The target is a HicB-like antitoxin domain-containing protein from Methanomicrobiales.

Target sequence: MRYTVMIREDEEGGFLASCPDLPGCHSEGDTLEDAISNIKEAILCYLESLKKDNLPIPMPALFETIDIASV

Starting antibody Fv, numbered sequentially along each chain: VH: EVQLVESGGGVVQPGGSLRLSCAASGFTFSLGGMHWVRQAPGKGLEWVSVIRFFEGRTYYADSVKGRFSISRDDSKNSLYLQMNSLRTEDTALYYCAKEEFMRAPGTNDFSWVLAVWGQGTTVTVSS VL: QSVLTQPPSASGTPGQRVTISCSGSSSIIGSRDVNWYQQLPGTAPKLLIYSNSNRPSGVPDRFSGSKSGTSASLAISGLQSEDEADYYCAADSRNQYWVFGGGTKLTVL

The predicted pose of the binder on its target:
């Protein structure tokens, strides 16, 4: 199963990560590699918690990149 | 029930080495992190090191970087802290602590929380 | 360098309300969850408040936490003699390490 993550650099040079299909699933890292590792772990923990609570697992959305004319 | 029991503390001279152990029960080392946190006599809590189990990444406080090494042994369900080149300022009670991935009630907001602590093991570095 | 600042001491009388502050930078307290720990004399720290305001099971509801801007606060209502302890705020940094406040020694008069 594949979940899409969003990663942004913050103003201190670290990285913020989130998983849009899993509301509240976030992580960080000092490097991009750290942030990717941390969000993978957070996703696994999030899904394990839903399973323990007998809650439905959100199906991954289809994500697309759309070109927008410059403004 | 999650339990953590530290051991391996003792008295050593400056420049010496010591290996601390943390025996864990009630969970397996698959996800989350385990930490060492120390407390010098009469002082506050100071974070020392973490190992994250998922991909085995380790991090250290600047004060111990290059001298301390955190590791695990899954067959013994144990966490270790190898302490080399010990200094008098390393004198402290050393706790191991486990993260839990906790949700605020009525929300989907999750966070890592240092939720479970051992009783600690004492390290004294003196000449 | 990010530091969490607490008053070194606080005091109150039984039955009163006491608050303990924890202040830091916007990058630590402003954007991150704050936890609180109680450390009774001679014991390990115990989680008291997580994610700014949530109580784990077994923590009395007279303990409450809040966060506003770059400051977090632990409140203890109905103060009891067994509340005499050291209290620490803490925040996660980058999902990699923890930052602790210097601690507040609470005395019940």
């Amino acid at each position: 199963m594949r979940y899409t993550v969003m990663i942004r650099e913050d103003e201190e040079g670290g990285f913020l990560a989130s998983c849009p299909d899993l509301p509240g699933c976030h992580s960080e890292g000092d490097t991009l590699e750290d942030a990717i590792s941390n969000i993978k772990e957070a996703i696994l923990c999030y899904l394990e918690s839903l399973k323990k609570d007998n809650l439905p697992i959100p199906m991954p959305a289809l994500f697309e990149t759309i070109d927008i004319a410059s403004v | 029930e999650v339990q953590l029991v530290e051991s391996g503390g003792g008295v050593v001279q400056p420049g010496g080495s010591l290996r601390l152990s943390c025996a864990a029960s009630g969970f397996t080392f698959s996800l989350g992190g385990m930490h060492w946190v120390r407390q010098a006599p009469g002082k506050g809590l100071e974070w020392v090191s973490v190992i994250r189990f998922f991909e085995g990444r380790t991090y250290y406080a600047d004060s111990v970087k290059g001298r301390f090494s955190i590791s695990r042994d899954d067959s013994k369900n144990s966490l270790y802290l190898q302490m080399n080149s010990l200094r008098t300022e390393d004198t402290a009670l050393y706790y191991c602590a486990k993260e839990e991935f906790m949700r605020a009630p009525g929300t989907n907001d999750f966070s890592w929380v240092l939720a479970v602590w051992g009783q600690g093991t004492t390290v004294t570095v003196s000449s | 360098q990010s530091v969490l600042t607490q008053p070194p001491s606080a005091s109150g009388t039984p039955g009163q309300r006491v608050t303990i502050s924890c202040s830091g930078s916007s990058s630590i307290i402003g954007s991150r969850d704050v936890n609180w720990y109680q450390q009774l004399p001679g014991t390990a720290p115990k989680l008291l408040i997580y994610s700014n305001s949530n109580r784990p099971s077994g923590v009395p509801d007279r303990f409450s936490g809040s966060k506003s801007g770059t400051s977090a606060s632990l409140a203890i209502s109905g103060l009891q003699s067994e509340d005499e302890a050291d209290y620490y705020c803490a925040a996660d940094s980058r999902n990699q390490y923890w930052v602790f406040g210097g601690g507040t020694k609470l005395t019940v008069l």

Every structure here, and every verdict on whether a mutation strengthens, weakens or preserves binding, is computed rather than measured.

What does heavy L31I+E55D+R57G+D109G do to the starting design, our first parent? Heavy Leu31 rests on target Leu44 and Cys45, while heavy Asp109 grazes target Gly24. Heavy Glu55 and Arg57 form salt bridges with target Lys40 and Asp34, respectively, and both hydrogen-bond to target Ser37.

Predicted affinity falls sharply, and the parent stays. The variant cannot be placed reliably on the target, but shortening or removing those charged side chains may break their pairings.

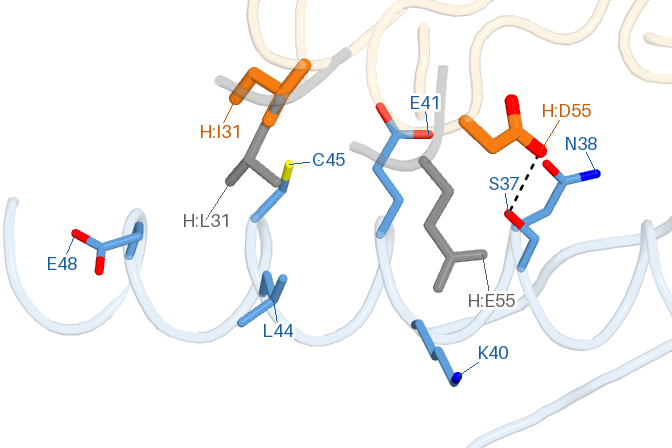
Heavy L31I+E55D near target Ser37, Lys40, Leu44 and Cys45, with old side chains gray, new ones orange and target residues blue. Only one of the repeated predictions is pictured each time, with dashes for its possible hydrogen bonds; the text follows the consensus of the predictions, so the two can differ.

How does light R32K+R94N fare? Light Arg32 pairs with target Glu28, and light Arg94 reaches an acidic cluster of target Asp10, Glu12, Glu28 and Asp30.

The variant scores below the parent and is dropped. Its binding geometry is uncertain, though a neutral asparagine seems a poor substitute for arginine among those carboxylates.

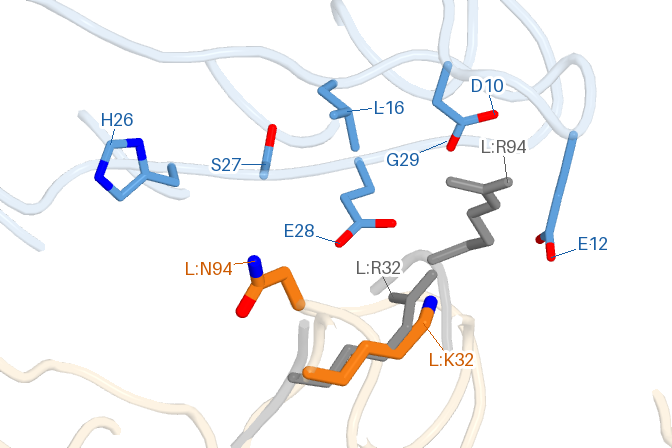
Light R32K+R94N, overlaid on the parent's pose, near target Asp10, Glu12 and Glu28.

What about light N95R alone? Light Asn95, in CDR-L3, hydrogen-bonds to the backbone of target Glu28 and lies against target Asn38.

Predicted affinity rises, making this the new parent. The arginine keeps the Asn38 contact but gives up the backbone bond. Elsewhere, heavy Arg103 gains a hydrogen bond to target Ser49, and light Arg94 to the backbone of target Gly13. Extra positive charge probably suits this acidic surface.

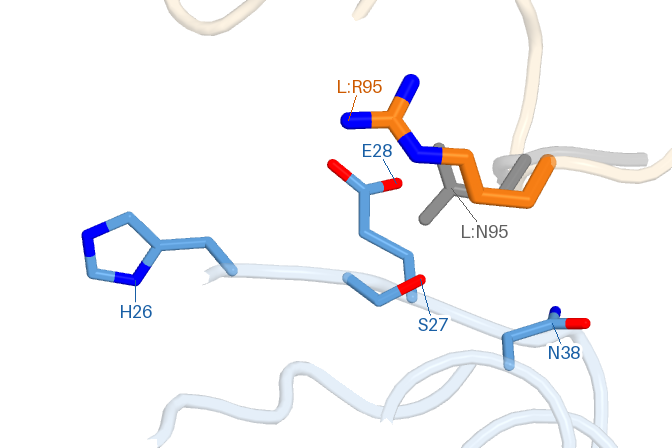
Light N95R beside target Glu28 and Asn38.

Where does heavy F110Y with light S27T lead? Heavy Phe110 leans on target Tyr46, and light Ser27 hydrogen-bonds to target Glu12.

The pair comes out behind in the prediction and is set aside. Both new residues touch the same partners, but the Glu12 hydrogen bond disappears, as does the one from heavy Arg103 to target Ser49. These losses may explain the decline, though neither mutation is isolated.

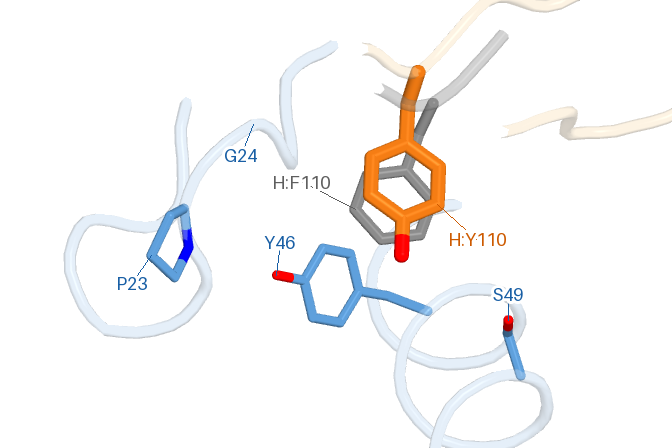
Heavy F110Y near target Gly24, Tyr46 and Ser49.

How does CDR-H2 respond to heavy R52I+Y59S? Heavy Arg52 makes a salt bridge with target Glu41, and heavy Tyr59 a hydrogen bond with target Asp34.

The change is predicted to be deleterious, so the parent stands. Isoleucine only brushes Glu41, and serine has no lasting contact. Leaving those target acids without their polar partners likely outweighs a little new packing by CDR-H3.

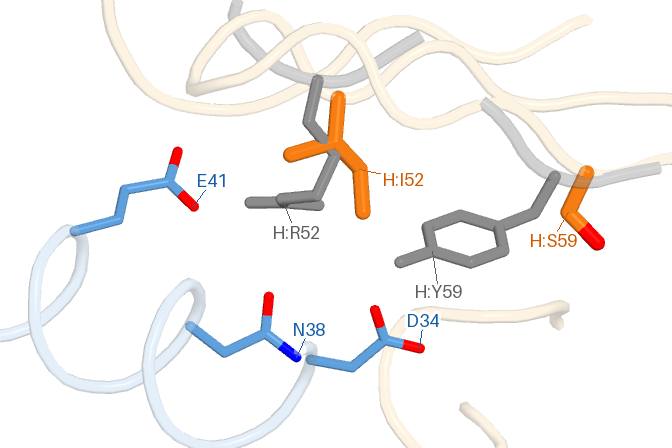
Heavy R52I+Y59S facing target Asp34, Asn38 and Glu41.

What happens with heavy F53A+F101Y+S111Y and light Q96K? Heavy Phe53 and Ser111 have no stable target contacts. Heavy Phe101, in CDR-H3, sits against target Cys45 and Tyr46, and light Gln96 hydrogen-bonds to target Asp30.

This combination scores above the parent and replaces it. Heavy Tyr101 keeps the ring's contacts, also packs against target Cys25 and Ala42, and hydrogen-bonds to the backbone of target His26. Light Lys96 forms a salt bridge with Asp30, heavy Ala53 meets target Glu41, and heavy Tyr111 finds no steady partner.

New hydrogen bonds also link heavy Thr28, Phe110 and Trp112 to target Glu48, Gly24 and Ser27, respectively, while heavy Glu55, Arg57 and Arg103 lose polar contacts. The hydroxyl on heavy Tyr101 and the added charge are plausible contributors, but the credit belongs to the set.

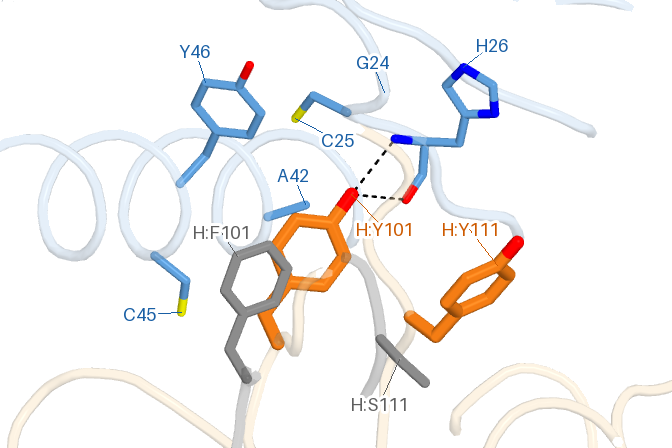
Heavy F101Y+S111Y near target Cys25, His26, Ala42, Cys45 and Tyr46.

What does heavy T28Y+G32I do in CDR-H1? Heavy Thr28 hydrogen-bonds to target Glu48, and the backbone of heavy Gly32 to target Glu41.

Predicted affinity falls, and neither mutation is kept. Both bonds vanish: the tyrosine merely rests on Glu48, and the isoleucine skims target Cys45. Heavy Glu99 also ends up close to target Glu41, so charge repulsion may add to the cost.

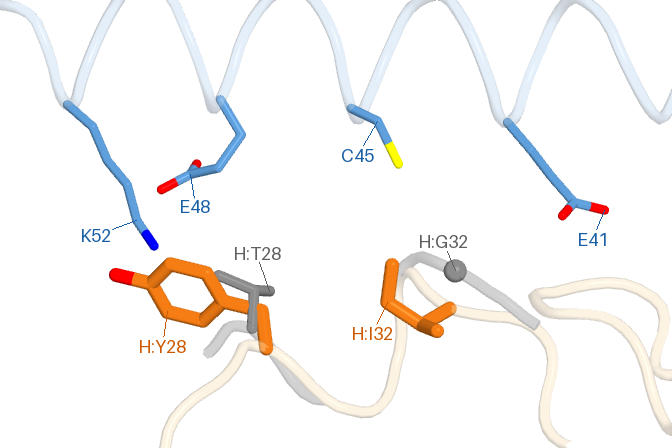
Heavy T28Y+G32I near target Glu41, Cys45 and Glu48.

What comes of heavy L31F with light S31F? In this parent, heavy Leu31 touches target Leu44 and Glu48, and light Ser31 hydrogen-bonds to target Glu12.

The pair is predicted to be roughly neutral, and the parent remains. Heavy Phe31 adds contact with target Cys45, while light Phe31 trades the hydrogen bond for packing. Light Arg32 and Arg94 gain salt bridges to target Glu12, but other hydrogen bonds go, so gains and losses may cancel.

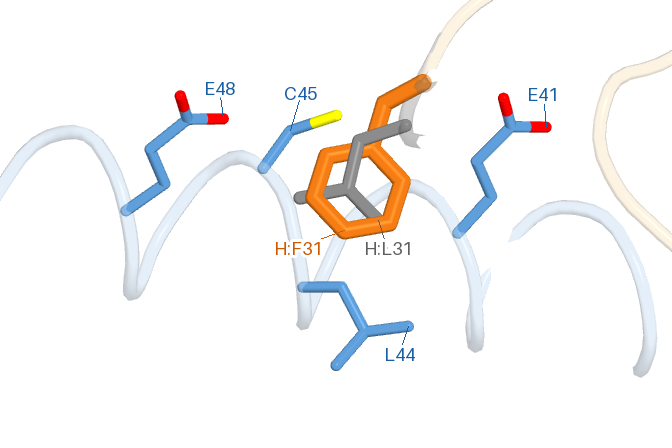
Heavy L31F beside target Leu44, Cys45 and Glu48.

How does heavy F54V+Y101F compare? Heavy Phe54 covers target Lys40, Glu41 and Leu44, and heavy Tyr101 combines ring packing with its bond to the target's His26 backbone.

It comes out behind in the prediction and is discarded. Valine no longer reaches Leu44, and phenylalanine preserves the packing but lacks the hydroxyl for His26. From this round alone, either loss could be responsible.

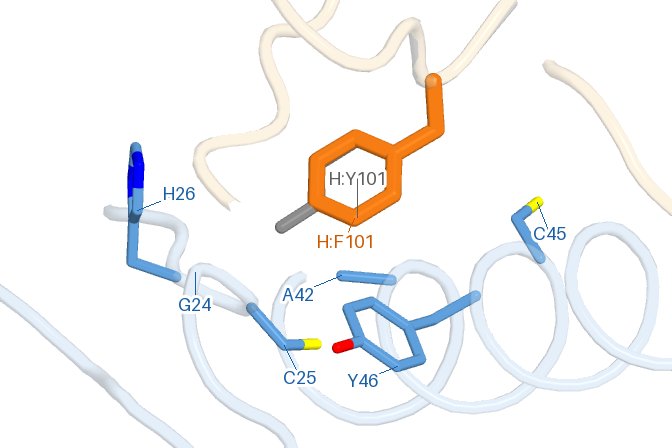
Heavy Y101F among target Cys25, His26, Ala42 and Tyr46.

And if heavy Y101F comes with light R95H instead? Heavy Tyr101 has the same contacts as before, while light Arg95 now hydrogen-bonds to target Asn38 and pairs with target Glu41.

Predicted affinity again falls, leaving the parent in place. Histidine retains only packing against Asn38, and heavy Gly32 loses its bond to Glu41. The bond to target His26 is missing in both rounds with Y101F, which suggests that the hydroxyl matters without isolating it.

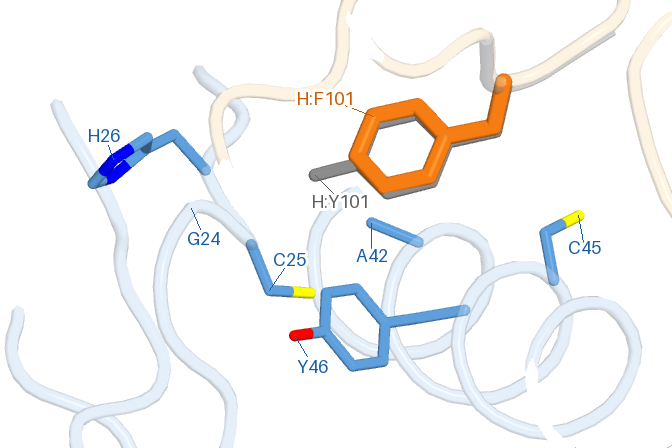
Heavy Y101F with target His26, Cys45 and Tyr46.

What about pairing heavy F54V+F110Y? Heavy Phe54 lies across target Lys40, Glu41 and Leu44. Heavy Phe110 touches target Tyr46 and bonds backbone to backbone with target Gly24.

This pairing is predicted to be beneficial and becomes the parent. Valine again gives up Leu44, but heavy Tyr110 keeps the earlier contacts, packs against Gly24 and adds a backbone hydrogen bond to target His26. A closer fit of CDR-H3 may be the reason. Both mutations appeared earlier in losing pairs, so a combination's result need not apply to each member.

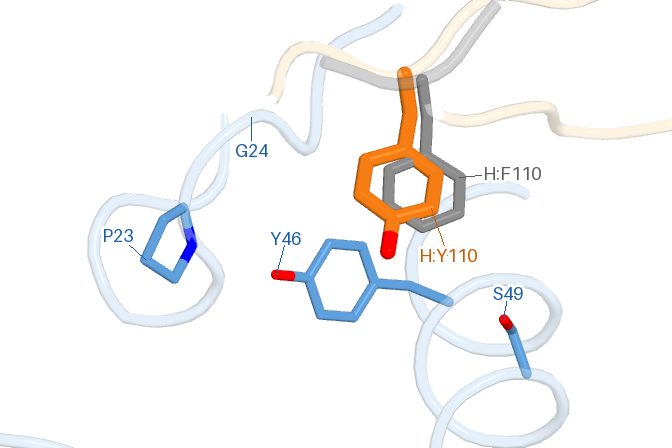
Heavy F110Y beside target Pro23, Gly24 and Tyr46.

What does heavy L31I do by itself? Heavy Leu31 currently sits on the target helix at Leu44 and Cys45.

The variant scores below the parent, so leucine stays. Isoleucine touches the same residues, leaving the contacts unable to explain the result. Since phenylalanine was tolerated in a pair, branching next to the backbone may be the difficulty.

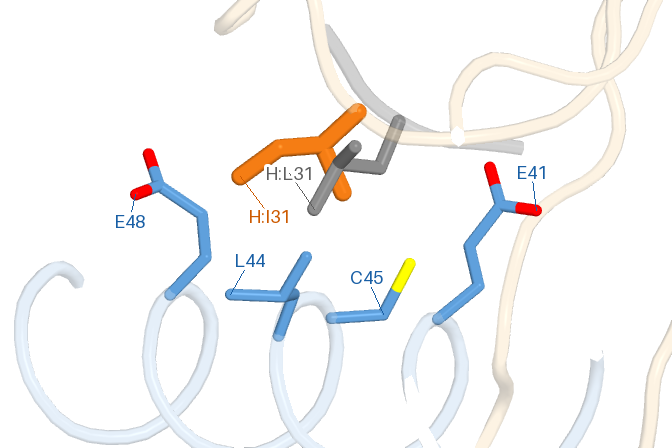
Heavy L31I against target Leu44 and Cys45.

How does heavy G32N+G33A+Y101R+N108S turn out? Heavy Gly32 bonds to target Glu41, which heavy Gly33 just brushes. Heavy Tyr101 nestles among target Cys25, His26, Ala42, Cys45 and Tyr46, and heavy Asn108 grazes target Pro23 and Gly24.

The set is predicted to be deleterious and is not retained. Heavy Asn32 loses the Glu41 bond, while heavy Ala33 and Ser108 remain marginal. Heavy Arg101 keeps only Tyr46 and bonds to target Ser49 instead. A flexible, charged side chain probably fits this largely nonpolar site poorly, though the blame may be shared.

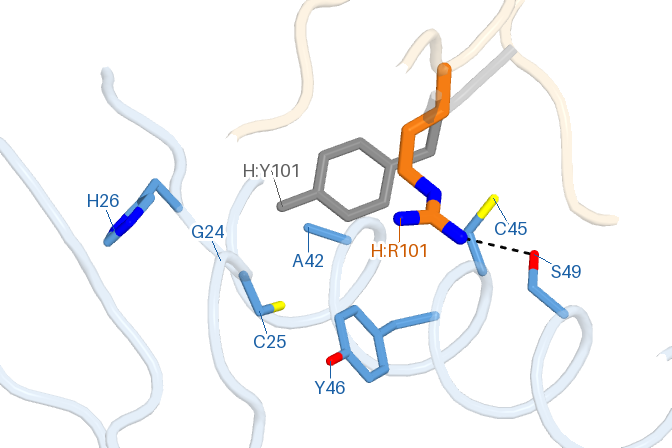
Heavy Y101R near target Cys25, His26, Tyr46 and Ser49.

What follows from heavy S30N+A53M with light S27H+R95S? Heavy Ser30 and light Ser27 lack steady partners, and heavy Ala53 scarcely reaches target Glu41. Light Arg95 lies against target Asn38 and forms a salt bridge with Glu41.

Predicted affinity falls steeply, and the parent is unchanged. Light Ser95 loses the salt bridge and most of the packing, while the other new residues make little or no contact. Removing that arginine is the likeliest cause, although heavy-chain contacts also shift.

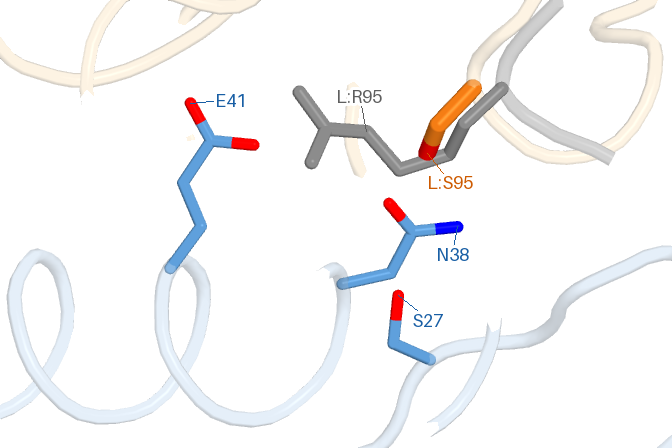
Light R95S near target Ser27, Asn38 and Glu41.

What is the effect of heavy R52N+N108G? Heavy Arg52 now hydrogen-bonds to target Asn38, and heavy Asn108 sits at the fringe of target Pro23 and Gly24.

The pair comes out ahead in the prediction and is kept. Heavy Asn52 only grazes target Asn38 and Glu41, and heavy Gly108 stays peripheral, so the contacts do not explain the gain. Possibly light Arg95 has made heavy Arg52 dispensable near Glu41, or glycine eases strain in CDR-H3.

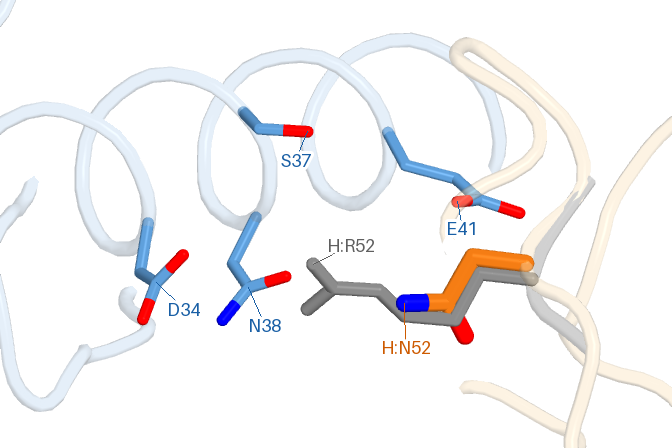
Heavy R52N near target Asn38 and Glu41.

That variant is the best overall, scoring far above the start with a confidently modelled interface. It carries heavy R52N+F53A+F54V+F101Y+N108G+F110Y+S111Y and light N95R+Q96K.

Final sequence: VH: EVQLVESGGGVVQPGGSLRLSCAASGFTFSLGGMHWVRQAPGKGLEWVSVINAVEGRTYYADSVKGRFSISRDDSKNSLYLQMNSLRTEDTALYYCAKEEYMRAPGTGDYYWVLAVWGQGTTVTVSS VL: QSVLTQPPSASGTPGQRVTISCSGSSSIIGSRDVNWYQQLPGTAPKLLIYSNSNRPSGVPDRFSGSKSGTSASLAISGLQSEDEADYYCAADSRRKYWVFGGGTKLTVL

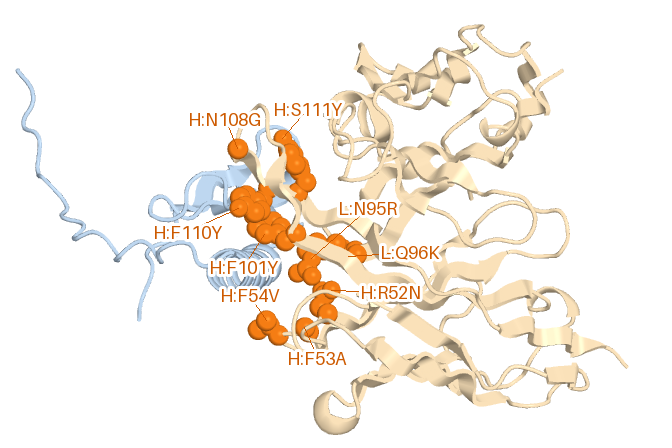
The final complex, with the target pale blue, the binder pale orange and side chains that differ from the start as orange spheres.

Against this target, the predictions favor an aromatic CDR-H3 beside a positively charged CDR-L3. Tyrosine suits heavy 101, where it packs among target Cys25, Ala42, Cys45 and Tyr46 and bonds to the His26 backbone. Heavy Tyr110 and Trp112 extend that mix of packing and hydrogen bonding. Light Arg94, Arg95 and Lys96 supply long, basic side chains for target Asp10, Glu28, Asp30 and Glu41.

Along the target helix, the models favor a hydrogen-bonding threonine at heavy 28, leucine or perhaps phenylalanine at heavy 31, and glycine at heavy 32. They also favor keeping heavy Glu55 for target Ser37 and heavy Arg57 for target Glu33 and Asp34, while heavy 52 to 54 can be smaller in suitable combinations.

The predictions argue against isoleucine at heavy 31, bulk at heavy 32, replacing the tyrosine at heavy 101, and stripping positive charge from CDR-L3. Only light N95R and heavy L31I were tested alone, so the other preferences are inferred from combinations and modelled contacts.